Substitutions in an antibody Fv directed at HitA

The target is the HitA protein: MTDCIFCKIVSKDIPASIVYEDDDMVCFKDINPSAPVHLLLIPKTHFDSLAHAKPEHEALLGKMMMKVPQIAADNGLANGFKTQINTGKGGGQEVFHLHIHILGRPA

The starting Fv, numbered sequentially along each chain, is: VH: QITLKESGPTLVKPTQTLTLTCTFSGFPLNKWHVSLSWIRQPPGKALEWLASILALDVKFYNPSLKSRLTVTKDTSKNQVVLTMTNMDPVDTATYYCARIGTGPDIYWGQGTLVTVSS VL: DIQMTQSPSSLSTSVGDRVTITCRASQDISDRLAWYQQKPGKAPKLLIYDATSLKSGVASRFSGSGSGTDFTFTISSLQPEDVATYFCQQKSVIKLTFGQGTKLEIK

All structures and effects on binding described here are computed, not measured.

Variant 1. With VH L56V and VL K91E, the Fv is predicted to bind far more tightly and becomes the working design. In CDR-H2, Val56 keeps leucine's contact with target Ile31, while VL position 91 has no steady contact before or after. VH Val58 now reaches target Pro15, and VH Thr102 hydrogen-bonds to the backbone of target Glu94. The loops may settle better, but neither substitution can be credited alone.

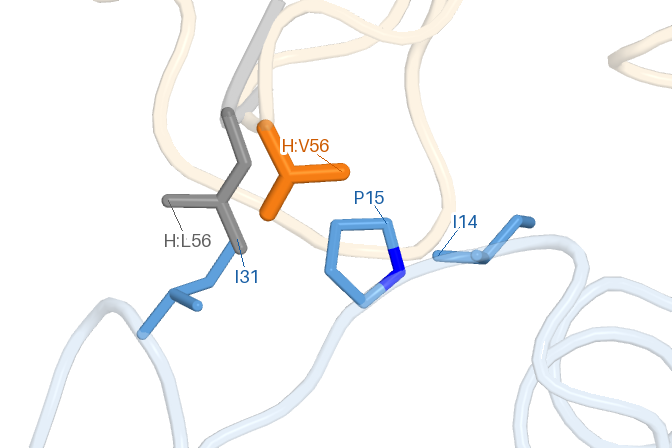
VH L56V beside target Ile14, Pro15 and Ile31, with the old side chain gray, the new orange and the target blue. Here and below, any dashes link polar atoms that lie close in one sampled model; the text counts only contacts that most of the models share.

Variant 2. VH G103S gives a better predicted binder and is carried forward. Glycine in this CDR-H3 position only grazes target Lys89, whereas serine hydrogen-bonds to it through both backbone and side chain. A small hydroxyl group plausibly suits the lysine's charged tip.

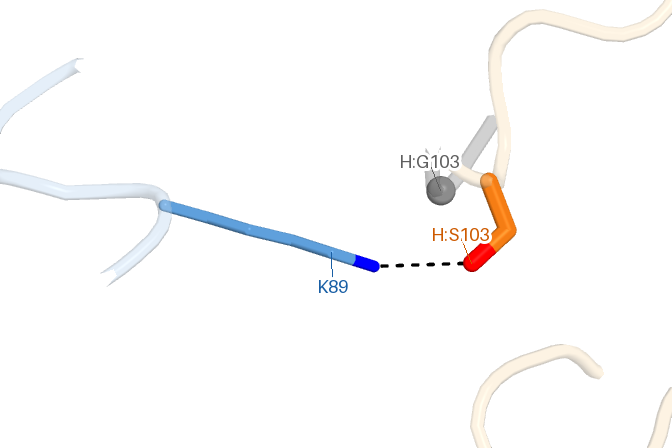
VH G103S beside target Lys89.

Variant 3. Versus the working design, VH N30R with VH T102E is predicted to be much the weaker binder and is dropped. Arg30 keeps a hydrogen bond to target Asn32 but loses the packing. Glu102 forms a salt bridge with target Lys89 and contacts target Phe96, yet the bond to the target Glu94 backbone disappears, as does a VH Ser103 bond to Lys89. The charge pair apparently fails to repay these losses.

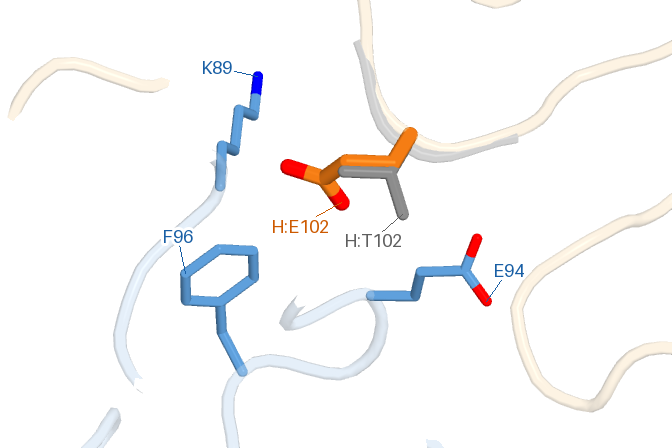
VH T102E with target Lys89, Glu94 and Phe96.

Variant 4. VH H33Y with VH S103G appears to impair predicted binding severely and is discarded. Tyr33 in CDR-H1 extends histidine's contact with target Glu94 to Val95. However, glycine gives up the bonds to target Lys89, and VH Thr102 loses its hydrogen bond. Removing the serine probably explains part of the decline.

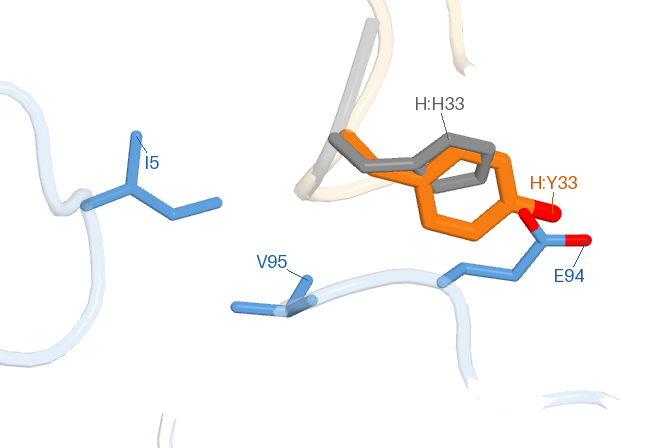
VH H33Y with target Ile5, Glu94 and Val95.

Variant 5. Combining VH W32V and VL I94N seems to hurt greatly in the model, so neither is kept. Trp32 in CDR-H1 lies against target Phe6, Ile9, Phe28 and Ile31, while valine reaches only Ile5. In CDR-L3, asparagine replaces isoleucine's packing against target Asp3, Ile5 and Lys8 with glancing contacts. Both substitutions probably uncover nonpolar surface.

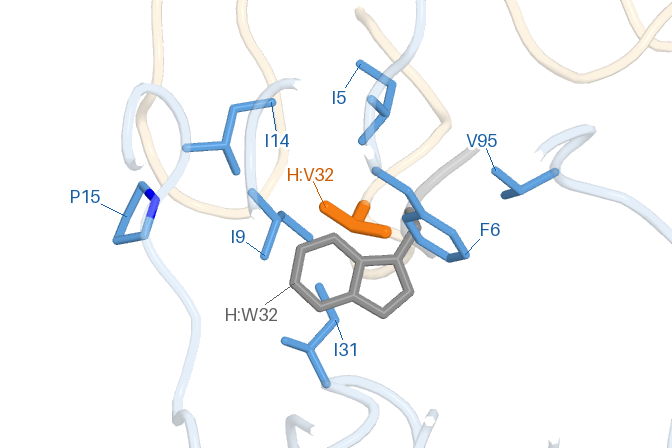
VH W32V with target residues including Ile5, Phe6, Ile9 and Ile31.

Variant 6. VL S92P is predicted to be on par with the working design, which stays unchanged. Proline loosens serine's contact with target Asp3, but the backbones of VL Val93 and Lys95 gain hydrogen bonds to that aspartate. The gains and losses may cancel.

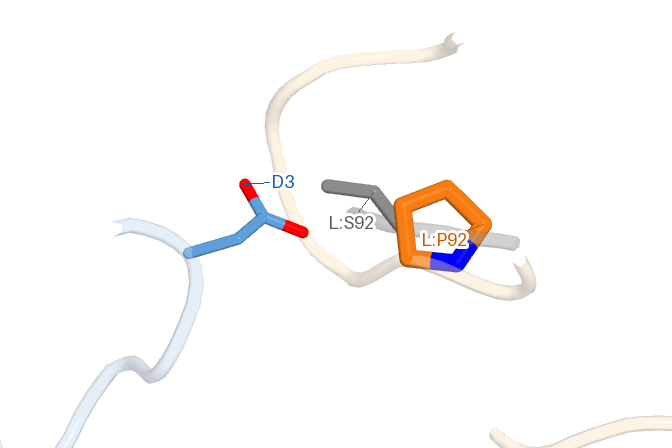
VL S92P beside target Asp3.

Variant 7. VH W32L gives a far worse predicted binder and is rejected. Leucine retains target Phe6 and Ile31 and adds Ile5, but loses Ile9 and Phe28; nearby, VH Asn30 lets go of target Asn32. This single substitution suggests that hydrophobicity alone is insufficient and that the patch needs the breadth of an indole ring.

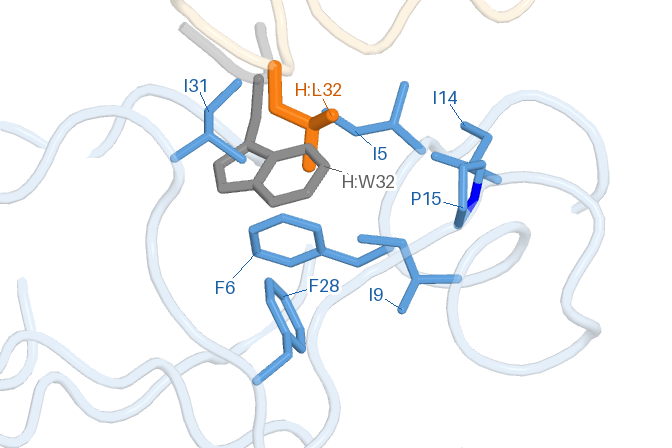
VH W32L with target residues including Phe6, Ile9, Phe28 and Ile31.

Variant 8. Against the working design, VL S92R with VL K95T is modelled as the weaker binder and is set aside. Arg92 leaves target Asp3 to contact Met1 and pair with Asp48, while Thr95 turns a faint contact with Asp3 into a hydrogen bond. Meanwhile VH Thr102 loses its hold on target Lys89 and Glu94, and VL Val93 leaves target Ile5, which may outweigh the gains.

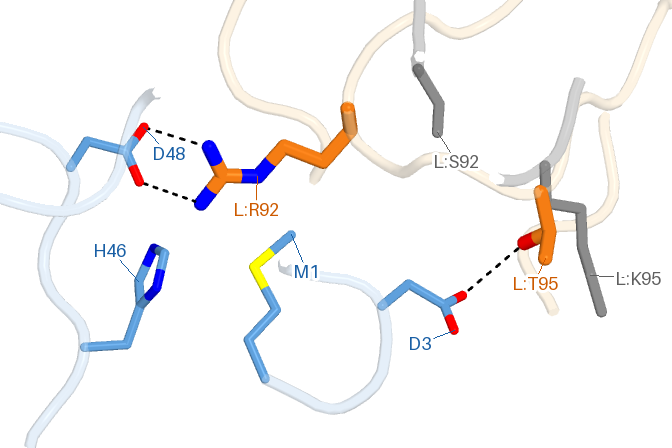
VL S92R and K95T near target Met1, Asp3, His46 and Asp48, with the old binder laid onto the new pose.

Variant 9. VL R32Q with VL K95A appears to weaken computed binding sharply and is not retained. Glutamine cannot make the salt bridge from Arg32 in CDR-L1 to target Asp48, whereas position 95 merely brushes target Asp3 either way. The lost bridge is a plausible cause, although VH Thr102 also loses contacts.

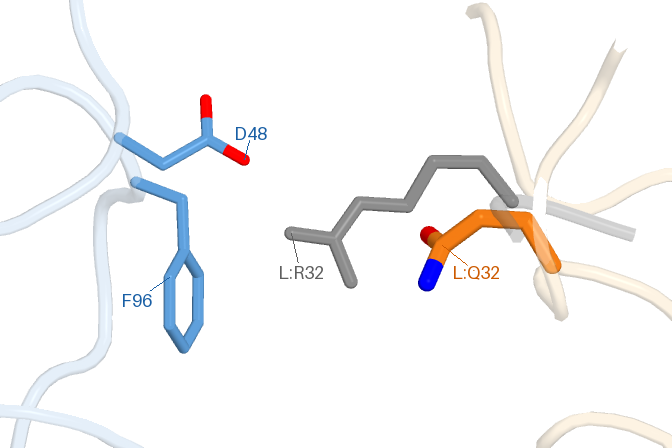
VL R32Q with target Asp48 and Phe96.

Variant 10. The VL S92H substitution seems to hurt predicted binding, so serine stays. Both residues rest against target Asp3, but with histidine the neighboring VL Val93 loses target Ile5, as it does with Arg92. Extra bulk may disturb the loop, though the contacts explain this only partly.

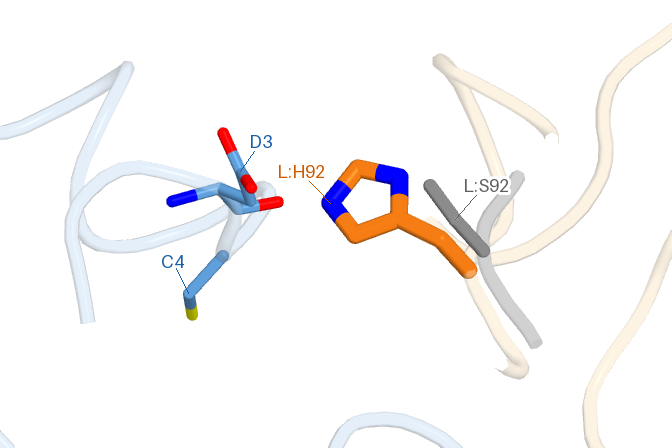
VL S92H beside target Asp3 and Cys4.

Variant 11. VL Q90K is expected to bind about as tightly as the working design and is not adopted. A hydrogen bond from CDR-L3 to target Asp3 becomes a salt bridge, while VL Val93 again loses target Ile5. That loss, or the cost of stripping water from the charges, may offset the attraction.

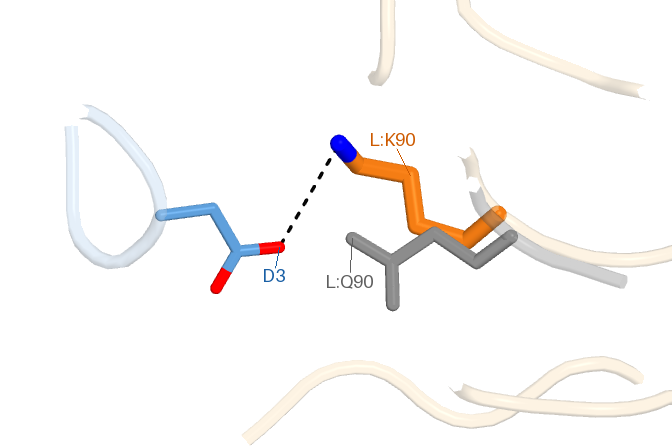
VL Q90K beside target Asp3.

Variant 12. VH K31A with VH V56L yields a much poorer binder in the prediction and is dropped. Lys31 only skims target Ile31, Asn32 and Glu94, and alanine skims just Ile31, which position 56 contacts as either valine or leucine. The clearest loss is indirect: VH Asn30 no longer bonds to or lies against target Asn32.

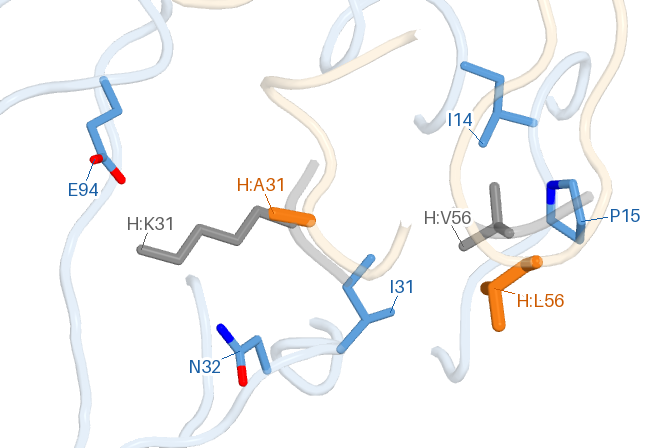
VH V56L and K31A with target Ile14, Pro15, Ile31, Asn32 and Glu94.

Variant 13. Compared with the working design, VH W32Q with VH H33Y is predicted to be far weaker and is discarded. Gln32 bonds to the backbone of target Lys29 and keeps Ile31, but abandons Phe6, Ile9 and Phe28. Tyr33 again adds target Val95, and VH Ser103 loses a bond to target Lys89. One polar contact seems a poor exchange for broad aromatic packing.

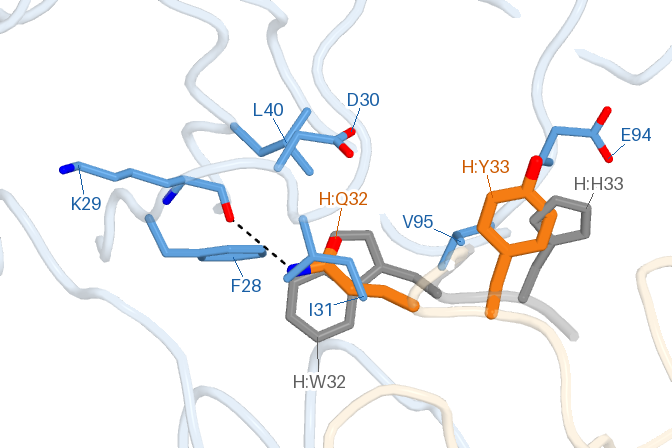
VH W32Q and H33Y with target residues including Phe28, Lys29, Ile31, Glu94 and Val95.

Variant 14. VH V56L with VL E91K appears to impair modelled binding greatly, so Val56 and Glu91 remain. Their direct contacts do not change, but VH Val58 leaves target Pro15, and hydrogen bonds to target Asn32 and Lys89 are lost. This reversal agrees with variant 1. Leu56 also occurs in variant 12, which casts suspicion on it without isolating it.

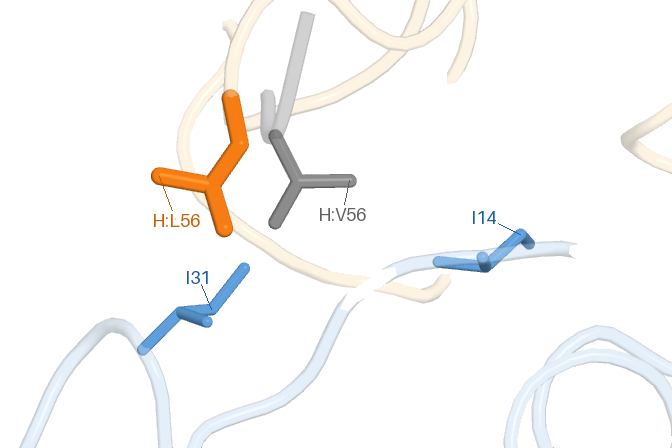
VH V56L beside target Ile14 and Ile31.

Variant 15. Pairing VH L54F with VH T102D seems to hurt predicted binding badly, and both are rejected. Position 54 in CDR-H2 contacts target Ile5 with either side chain. Asp102, like glutamate earlier, pairs with target Lys89 while the bond to the target Glu94 backbone and a VH Ser103 bond vanish. An acid here may compete with the serine for the lysine.

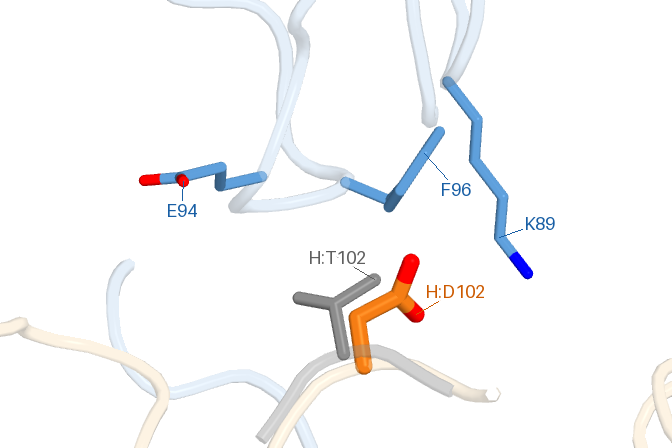
VH T102D with target Lys89, Glu94 and Phe96.

Variant 16. VH L54F with VL I94N is predicted to bind more loosely than the working design and is set aside. Phe54 preserves the contact with target Ile5, but Asn94 keeps only target Asp3, losing Ile5 and Lys8. VH Ser103 also loses a bond to target Lys89. Reduced nonpolar packing may be responsible, though an effect of the phenylalanine cannot be excluded.

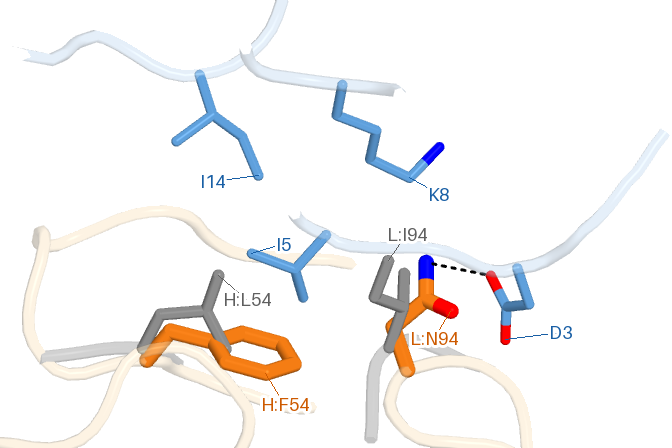
VL I94N and VH L54F with target Asp3, Ile5, Lys8 and Ile14.

Variant 17. VH V58A with VL V93L gives a better predicted binder and becomes the working design. Ala58 keeps target Ile14 and yields target Pro15 to VH Val56, while Leu93 keeps target Ile5. VH Leu54 now meets target Ile14, and VH His33 hydrogen-bonds to target Glu94. Shrinking one nonpolar side chain and enlarging another may improve the overall fit, but their contributions cannot be separated.

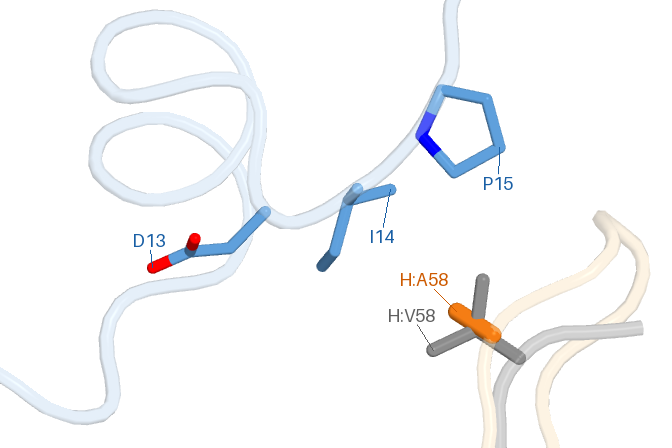
VH V58A with target Asp13, Ile14 and Pro15.

Variant 18. Versus the working design, VH V34I is predicted to be an equally good binder and is not adopted. Neither side chain at this CDR-H1 position makes steady contact with the target, which probably explains why the extra carbon matters little.

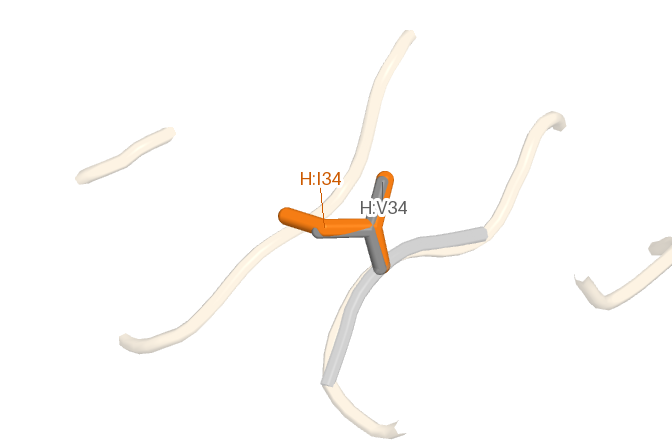
VH V34I, with no target residue close enough to be drawn.

The best design is variant 17, which carries VH L56V, V58A and G103S with VL K91E and V93L and is predicted to bind far better than the starting Fv. Its sequence is: VH: QITLKESGPTLVKPTQTLTLTCTFSGFPLNKWHVSLSWIRQPPGKALEWLASILAVDAKFYNPSLKSRLTVTKDTSKNQVVLTMTNMDPVDTATYYCARIGTSPDIYWGQGTLVTVSS VL: DIQMTQSPSSLSTSVGDRVTITCRASQDISDRLAWYQQKPGKAPKLLIYDATSLKSGVASRFSGSGSGTDFTFTISSLQPEDVATYFCQQESLIKLTFGQGTKLEIK

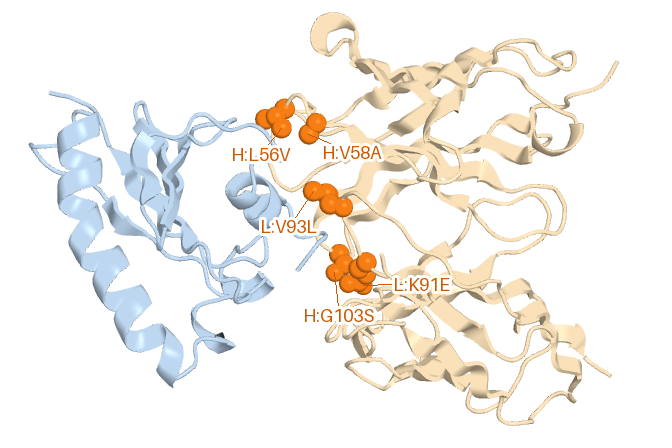
The final complex, with the target pale blue, the binder pale orange and side chains that differ from the start as orange spheres.

The predictions favor a large aromatic anchor, VH Trp32, against target Phe6, Ile9, Ala16, Phe28 and Ile31. Beside it, they favor modest aliphatic side chains at VH 54, 56 and 58 over target Ile14 and Pro15, and nonpolar VL Leu93 and Ile94 over target Ile5. These aliphatic preferences come from paired substitutions, as does the support for VL Glu91.

Around this core, the models favor compact hydrogen-bonding groups: VH Asn30 for target Asn32, VH His33 and Thr102 for target Glu94, and VH Ser103 for target Lys89. They also retain salt bridges from VL Arg32 to target Asp48 and from VL Asp50 to target Lys89.

The predictions disfavor a smaller residue at VH 32 and bulk at VL 92. With less certainty, because these were tried only in pairs, they also disfavor tyrosine at VH 33, phenylalanine at VH 54, leucine at VH 56, an acid at VH 102 and asparagine at VL 94. On this surface, a new salt bridge is not expected to help if it costs existing packing or hydrogen bonds.